Shaping an antibody Fv against a ribonuclease P protein

The chemical problem at this site is that greasy and polar groups sit side by side. Helices and their neighbouring loops expose leucine, alanine, proline and tryptophan among glutamine, histidine and acidic side chains, so a binder has to cover the nonpolar parts without leaving buried polar groups unpaired. The target is the ribonuclease P protein component of a Planctomycetota bacterium. All structures and binding changes described here are a model's predictions, not experimental observations.

Target sequence: MTSETTNQCLPRNVQLRSKRDYADVYANGVRVRGKYMRIVAAPTTKEVGARMGLSVGRKFESSAVSRNRVRRVLREAFRLQRHQLPALDLILIPNARGRSYRTPIIEDELLQLCADAWSKIEQG

Starting Fv: VH: EVQLQQSGPELEKPGASVKISCKASGYTKKNYFMNWVKQSNGKSLEWIGNINTKIGYTSYNQKFKGRATLTVDKSSSTAYMQLKSLTSEDSAVYYCARSENFYPGMDYWGQGTTLTVSS VL: DIQMTQSPASLSASVGETVTITCRASKNIYKYLAWYQQKQGKSPQLLVYNADKLAEGVPSRFSGSGSGTQFSLKINSLQPEDFGSYYCQHGSTRLLTFGGGTKLEIK

Co-folded model of the target and the binder:
């Protein structure tokens, strides 16, 4: 058994950390939208597979506690399936204010959005 | 036990197309990758591409992009590779191989399908 | 694109010997490397994943090591069933690349 024992931790090298990382994705990425979030996705520049960043601002939710809860769900959804995602640098941007963000639902949507973004990138 | 059964040998002329099948059995998960690999002269291995079997997104080796098309039929658990505009350089053994993650680790392989392209 | 350089291309050894096969990647690939064995007339079989993890059922005389750009497969105390071809393989972003292979023959 090989891939089923893959590390499911969220290492720092699969997280977008710098302003430059975010700016590169915004400048070069394709946009796709789902029920709970939209993403901006560009081909990754690292040999680590998918990487993710978050954009969860006051326009989406004014409560810091609520924003942090959504961030946690988004990170968890990515962490659990990152080895199944195409090699994209992702910015996840929630857009379903007031809805309950649940990890299994977000996992399914993230996979579909990444596949849609990948298809757009492969068309170019 | 996971098994990958490929379709039988193919004999084709230059310019033709071929479609090779790979039927998976003994595996109930729907989210894995089916890879396709070309082996020339019993030696060189070349990755052609893969397809995610849950949602159908594909990745291709640039060398084969535009000529190879990967598909799946979820109802029959069968993956397909179509290769068009055949030349004699396409004569090879073609394998399907499963991986559960994006990263390397093709843990189950089909038996191979021999393709002969001759004029 | 990542180039994988595998060496040696062929190797002769006797039963009971220890051999080492190497792969070099043109860029840092961390530990995202697999090793495969292919016996004459058979499909490849996975030996090692993540550079140093043995696949299920693989004898402990096989070991993988390395990270970054240099990787090795070591076979201790060769057995008759170990002769055949060995391939390393990288996969990370958009392209999975095999090394050129090493044919291990009985001396």
């Amino acid at each position: 058994m090989t891939s089923e024992t893959t590390n499911q931790c969220l290492p720092r090298n699969v997280q977008l950390r710098s302003k430059r990382d975010y700016a590169d994705v915004y400048a070069n990425g394709v946009r796709v939208r789902g029920k709970y979030m939209r993403i901006v996705a560009a081909p990754t520049t690292k040999e680590v597979g998918a990487r993710m960043g978050l954009s969860v601002g006051r326009k989406f939710e004014s409560s810091a506690v609520s924003r942090n809860r959504v961030r946690r769900v988004l990170r968890e959804a990515f962490r659990l399936q990152r080895h199944q995602l195409p090699a994209l640098d992702l910015i996840l941007i929630p857009n379903a204010r007031g809805r309950s963000y649940r990890t299994p639902i977000i996992e399914d949507e993230l996979l579909q959005l990444c596949a849609d973004a990948w298809s757009k990138i492969e068309q170019g | 036990e996971v098994q990958l059964q490929q379709s039988g040998p193919e004999l084709e002329k230059p310019g033709a197309s071929v479609k090779i099948s790979c039927k998976a059995s003994g595996y109930t998960k729907k989210n894995y990758f089916m890879n396709w690999v070309k082996q020339s002269n019993g030696k060189s291995l070349e990755w052609i591409g893969n397809i995610n079997t849950k949602i159908g997104y594909t990745s291709y080796n640039q060398k084969f992009k535009g000529r190879a098309t990967l598909t799946v039929d979820k109802s029959s658990s069968t993956a397909y590779m179509q290769l068009k505009s055949l030349t004699s350089e396409d004569s090879a053994v073609y394998y399907c191989a499963r991986s559960e993650n994006f990263y390397p680790g093709m843990d189950y392989w089909g038996q191979g399908t021999t393709l002969t392209v001759s004029s | 694109d990542i180039q994988m350089t595998q060496s040696p291309a062929s190797l002769s050894a006797s039963v009971g010997e220890t051999v080492t096969i190497t792969c070099r990647a043109s860029k840092n690939i961390y530990k995202y490397l697999a090793w495969y064995q292919q016996k004459q007339g058979k499909s490849p079989q996975l030996l090692v994943y993540n550079a140093d993890k043995l696949a299920e059922g693989v004898p402990s005389r096989f070991s993988g090591s390395g990270s970054g750009t240099q990787f090795s497969l070591k076979i201790n105390s060769l057995q008759p069933e170990d002769f055949g071809s060995y391939y390393c393989q990288h996969g990370s972003t958009r392209l999975l690349t095999f090394g050129g292979g090493t044919k291990l023959e009985i001396k």

Numbering runs sequentially along each chain, and antibody residues are marked VH or VL, while unmarked residues belong to the target. At the start, VH CDR-H2 lies across Leu111, Ala115 and Trp118, CDR-H3 meets His83 and Gln84, and VL covers the loop around Glu47. Each variant is made from the best design so far and compared with it.

VH Asn52→Gln, in CDR-H2, is predicted to strengthen binding. The asparagine only grazes Gln84, whereas glutamine hydrogen-bonds to it, probably because the extra methylene brings the amide within reach. Hydrogen bonds from VH Ser59 to Trp118 and from VH Asn101 to Gln84 disappear, but the net effect is favorable and the mutation is kept.

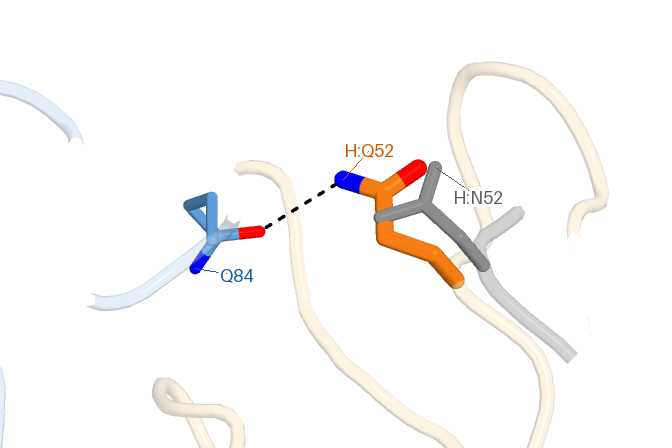
VH Asn52→Gln beside Gln84, with the old side chain gray, the new one orange and the target blue. In every panel, a dashed line is a polar contact in that particular model; the text counts only contacts that most of the models share.

VL Thr93→Leu, in CDR-L3, is predicted to bind far worse. Threonine rests against Glu47 and hydrogen-bonds to it, while with leucine the model cannot place the antibody reliably. A larger side chain with no hydroxyl may fit poorly beside this loop. Threonine stays.

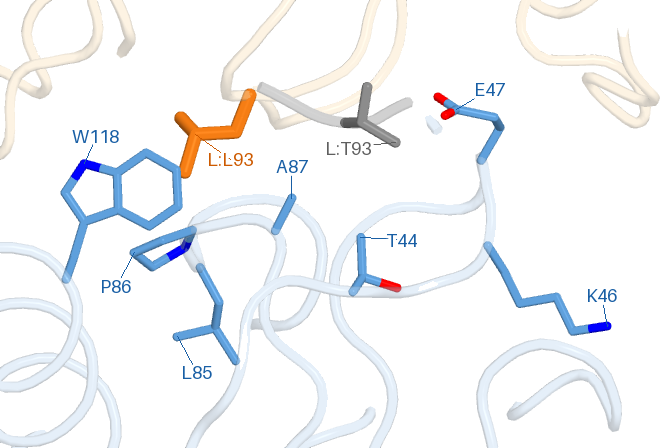
VL Thr93→Leu overlaid on the earlier pose, near Glu47, Pro86, Ala87 and Trp118.

With VL Asn50→Val, in CDR-L2, the Fv is much less likely to bind, by the model. The asparagine has no consistent contact with the target, yet the valine variant finds no dependable binding position. The contacts do not explain this result, and the mutation is dropped.

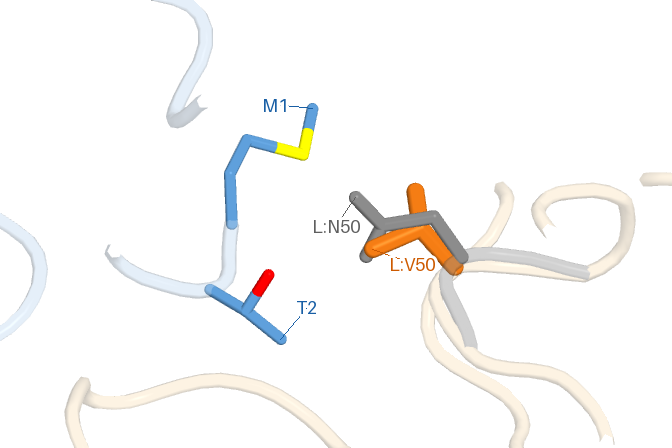
VL Asn50→Val overlaid on the earlier pose, with Met1 and Thr2.

VH Glu100→Asp, in CDR-H3, scores far below the best design so far. Glutamate touches Ser3 and hydrogen-bonds to Gln84 through its own backbone, and with aspartate no convincing complex emerges. The charge is unchanged, so the shorter side chain may alter how the loop presents that backbone. Glutamate is retained.

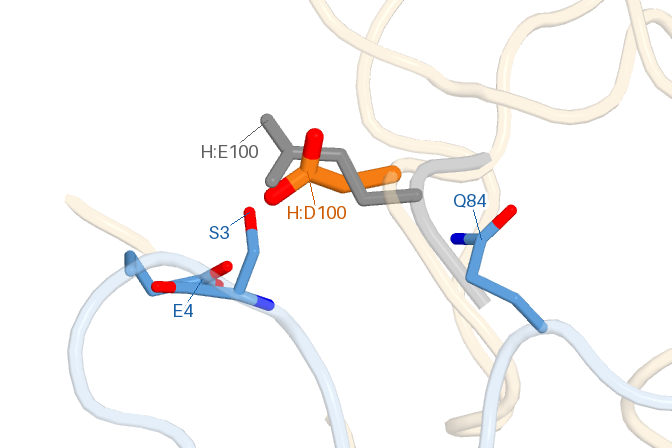
VH Glu100→Asp overlaid on the earlier pose, with Ser3, Glu4 and Gln84.

VH Thr58→Asp, in CDR-H2, is predicted to weaken binding. Both residues make the same backbone hydrogen bond to Trp118, so the contacts leave the difference unexplained. The added charge or the loss of threonine's branched shape could be responsible, and the mutation is not kept.

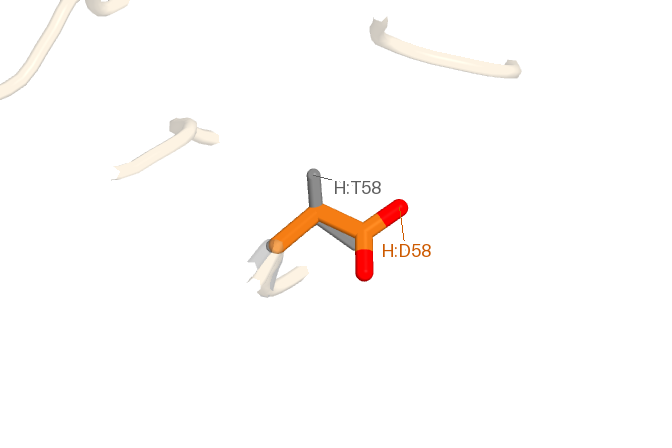
VH Thr58→Asp, with no target residue close enough to be drawn.

VH Ile55→Val, also in CDR-H2, is expected to give a stronger binder. Isoleucine lies against Leu111, while valine meets both Leu111 and Ala115 as the antibody shifts position. Removing one carbon while staying nonpolar seems to let the loop settle more snugly on the helix. VH Tyr103 loses touch with Gly49, and VL Tyr49 with Thr2. Valine is carried forward alongside VH Gln52.

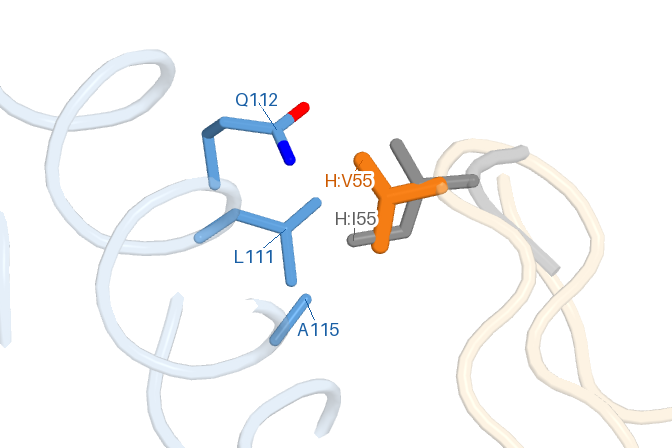
VH Ile55→Val with Leu111, Gln112 and Ala115.

VH Tyr103→Pro, in CDR-H3, is predicted to weaken binding sharply. Tyrosine hydrogen-bonds to Arg82 and leans on His83, but the proline variant has no trustworthy docked structure. Proline offers no polar side chain and restricts the backbone, either of which could disrupt this loop. It is discarded.

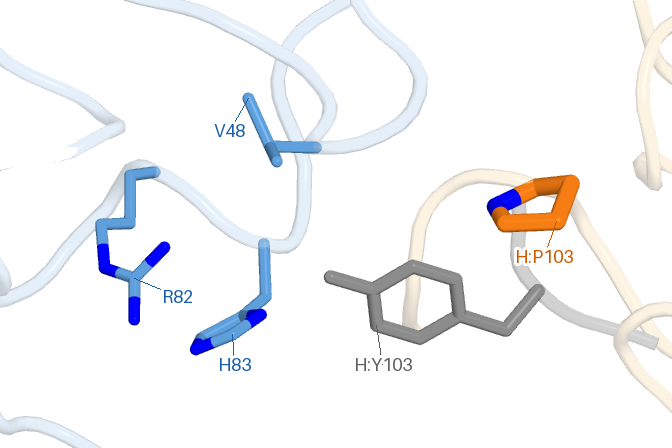
VH Tyr103→Pro with Val48, Arg82 and His83.

VH Asn101→Gln, in the same loop, is expected to make a much weaker binder. Asparagine sits against His83, whereas glutamine only brushes Gln84 in a displaced complex. The backbone-to-backbone hydrogen bond between VH Phe102 and His83 goes, as does the hydrogen bonding of VL Ser92 to Glu47. The lengthening that helps at VH 52 apparently pushes the loop out of register here, so asparagine remains.

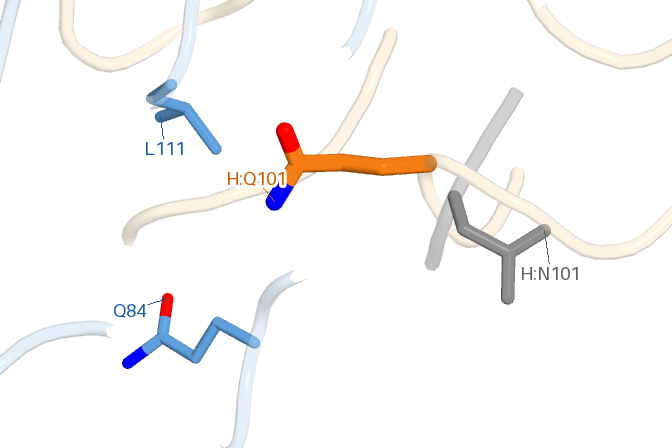
VH Asn101→Gln with Gln84 and Leu111, the old binder overlaid on the new pose.

VL Ser92→Arg, in CDR-L3, is far less likely to bind, by the model. Serine nestles against Glu47 and hydrogen-bonds to its side chain and backbone. Arginine might look like a natural partner for glutamate, but the model finds no reliable way to dock this variant, perhaps because there is too little room. Serine stays.

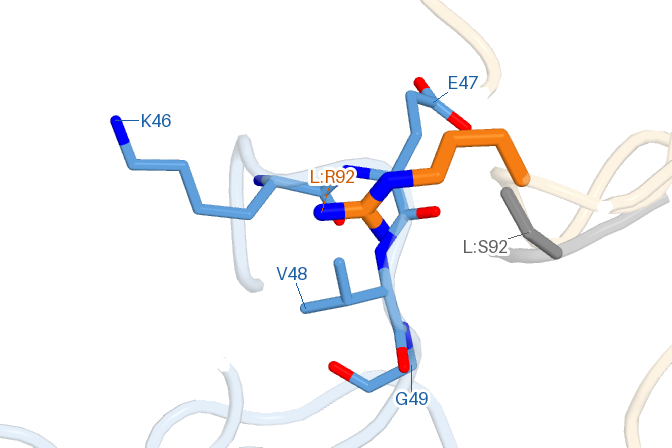
VL Ser92→Arg overlaid on the earlier pose, with Lys46, Glu47, Val48 and Gly49.

The combination of VH Asn31→Leu, VH Phe102→Ala and VL Tyr32→Leu is predicted to bind much worse. Beforehand, the CDR-H1 asparagine touches Gln84, the CDR-H3 phenylalanine covers Gly49 and His83, and the CDR-L1 tyrosine covers Glu47 and Val48. Afterwards the binding position is uncertain. Removing aromatic surface is a plausible cause, but no single mutation can be blamed, and none is kept.

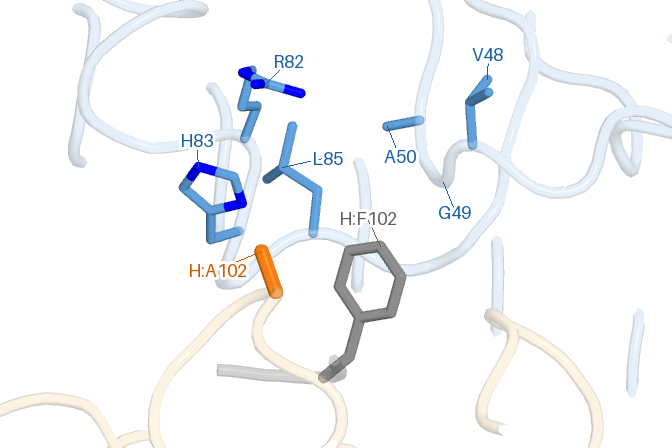
VH Phe102→Ala overlaid on the earlier pose, with Val48, Gly49, Arg82 and His83.

The combination of VH Phe102→Trp, VH Tyr103→Glu and VH Pro104→Ser, all in CDR-H3, is predicted to bind better. Tryptophan preserves phenylalanine's contacts with Gly49 and His83, including the backbone pairing with His83. It also reaches Val48 and hydrogen-bonds to the Arg82 backbone, as suits a larger ring carrying an NH donor. Glutamate still lies against His83 and now hydrogen-bonds to it, in place of tyrosine's bond to Arg82. Neither proline nor serine at VH 104 makes lasting target contact.

Elsewhere, VH Asn101 regains its hydrogen bond to Gln84, and VL Ser92 lets go of Glu47, so that serine's contacts appear dispensable. All three mutations are carried forward, with the credit belonging to the set.

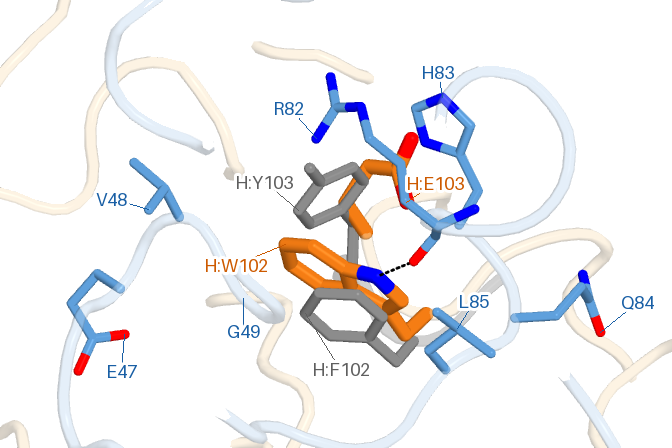
VH Phe102→Trp and VH Tyr103→Glu with Val48, Gly49, Arg82, His83 and Gln84.

VL Thr93→Pro scores well below the best design so far, by a large margin. Threonine by now rests on Pro86. Proline touches Pro86, Ala115 and Trp118, but in a different binding arrangement, so the added contacts are not a simple gain. Taken with the leucine result, this suggests that CDR-L3 depends on threonine's shape or polarity, and it stays.

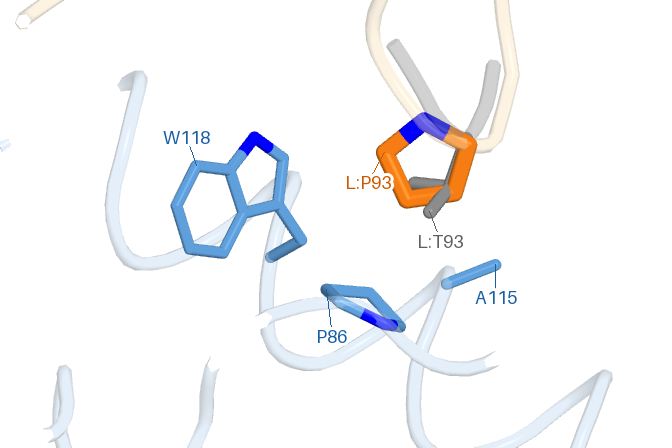
VL Thr93→Pro with Pro86, Ala115 and Trp118, the old binder overlaid on the new pose.

VH Phe33→Met, in CDR-H1, is predicted to weaken binding greatly. The phenyl ring lies against Gln84, while methionine holds no steady contact. VH Asn31 gains a backbone hydrogen bond to Gln84, but VH Asn101 loses its bond to that residue. A flat, rigid ring probably supports the glutamine better than a flexible chain, so phenylalanine is retained.

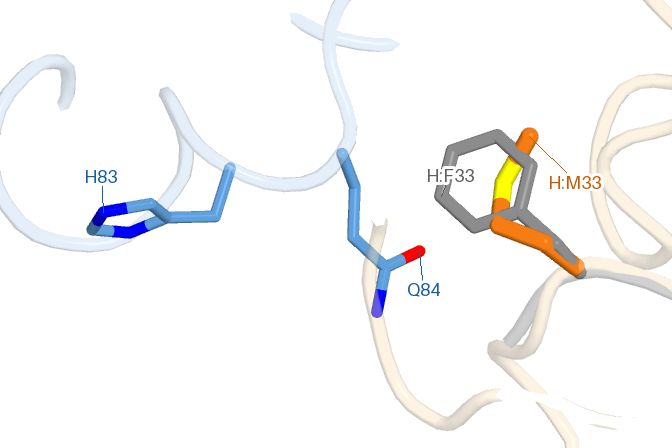
VH Phe33→Met with His83 and Gln84.

VH Tyr57→Val, in CDR-H2, is expected to be a far weaker binder. Tyrosine spans Pro86, Ala115 and Trp118 while hydrogen-bonding to the Gln84 backbone, and without it the model settles on no reliable complex. Valine presumably has neither the reach nor the hydroxyl for this double role, and it is dropped.

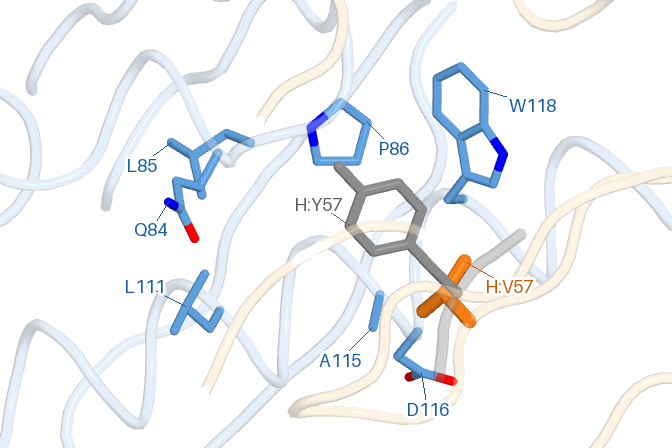
VH Tyr57→Val with Gln84, Pro86, Ala115 and Trp118.

VH Val55→Ser is predicted to bind much worse. Valine now fits against Leu111, Gln112 and Ala115, whereas serine merely skims Asp108 and Leu111. The antibody shifts, and VH Asn101 loses its bond to Gln84. Serine seems too small and polar for this patch, so valine stays.

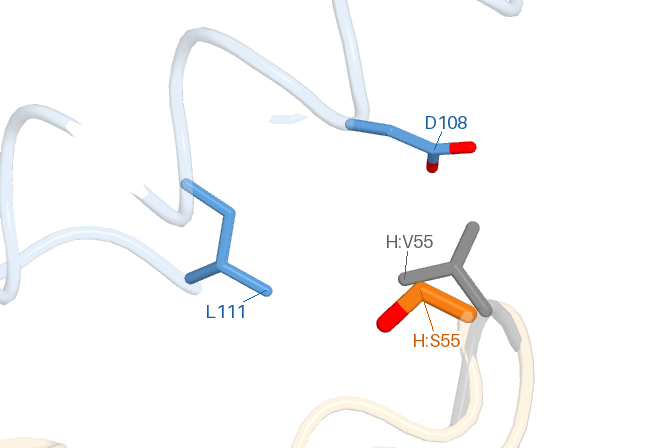
VH Val55→Ser with Asp108 and Leu111, the old binder overlaid on the new pose.

The best design overall carries VH Asn52→Gln, Ile55→Val, Phe102→Trp, Tyr103→Glu and Pro104→Ser, with VL unchanged. It is predicted to bind far better than the start, and its interface is modelled with confidence.

Final Fv: VH: EVQLQQSGPELEKPGASVKISCKASGYTKKNYFMNWVKQSNGKSLEWIGNIQTKVGYTSYNQKFKGRATLTVDKSSSTAYMQLKSLTSEDSAVYYCARSENWESGMDYWGQGTTLTVSS VL: DIQMTQSPASLSASVGETVTITCRASKNIYKYLAWYQQKQGKSPQLLVYNADKLAEGVPSRFSGSGSGTQFSLKINSLQPEDFGSYYCQHGSTRLLTFGGGTKLEIK

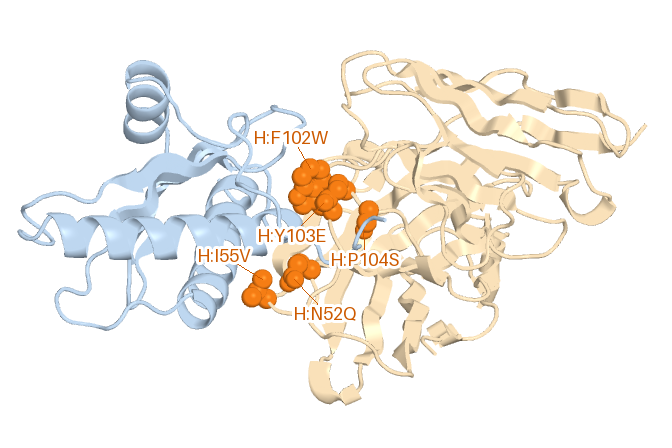
The whole final complex, with the target pale blue, the binder pale orange and side chains that differ from the start as orange spheres.

The predictions favor a binder that surrounds Gln84 with well-placed partners: a ring at VH 33, a long amide at VH 52, a short amide at VH 101 and the backbone of VH Glu100. On the nonpolar patch they favor compact valine at VH 55 against Leu111 and Ala115, and tyrosine at VH 57 across Pro86 and Trp118. Around His83 they favor VH Trp102, Glu103 and Ser104 as a set, with the backbone pairing to His83 intact. Salt bridges from VH Lys54 to Asp108 and VH Lys65 to Glu122 flank the site, and VL Tyr30, Tyr32 and His90 attend to Glu47, though none of these is tested alone.

The predictions argue against removing the interface rings at VH 33 and 57, putting serine at VH 55 or aspartate at VH 58, changing side-chain length at VH 100 or 101, and introducing proline at VH 103 or VL 93. They also disfavor bulkier residues at VL 92 and 93, and valine at VL 50, even though the asparagine there has no steady hold on the target.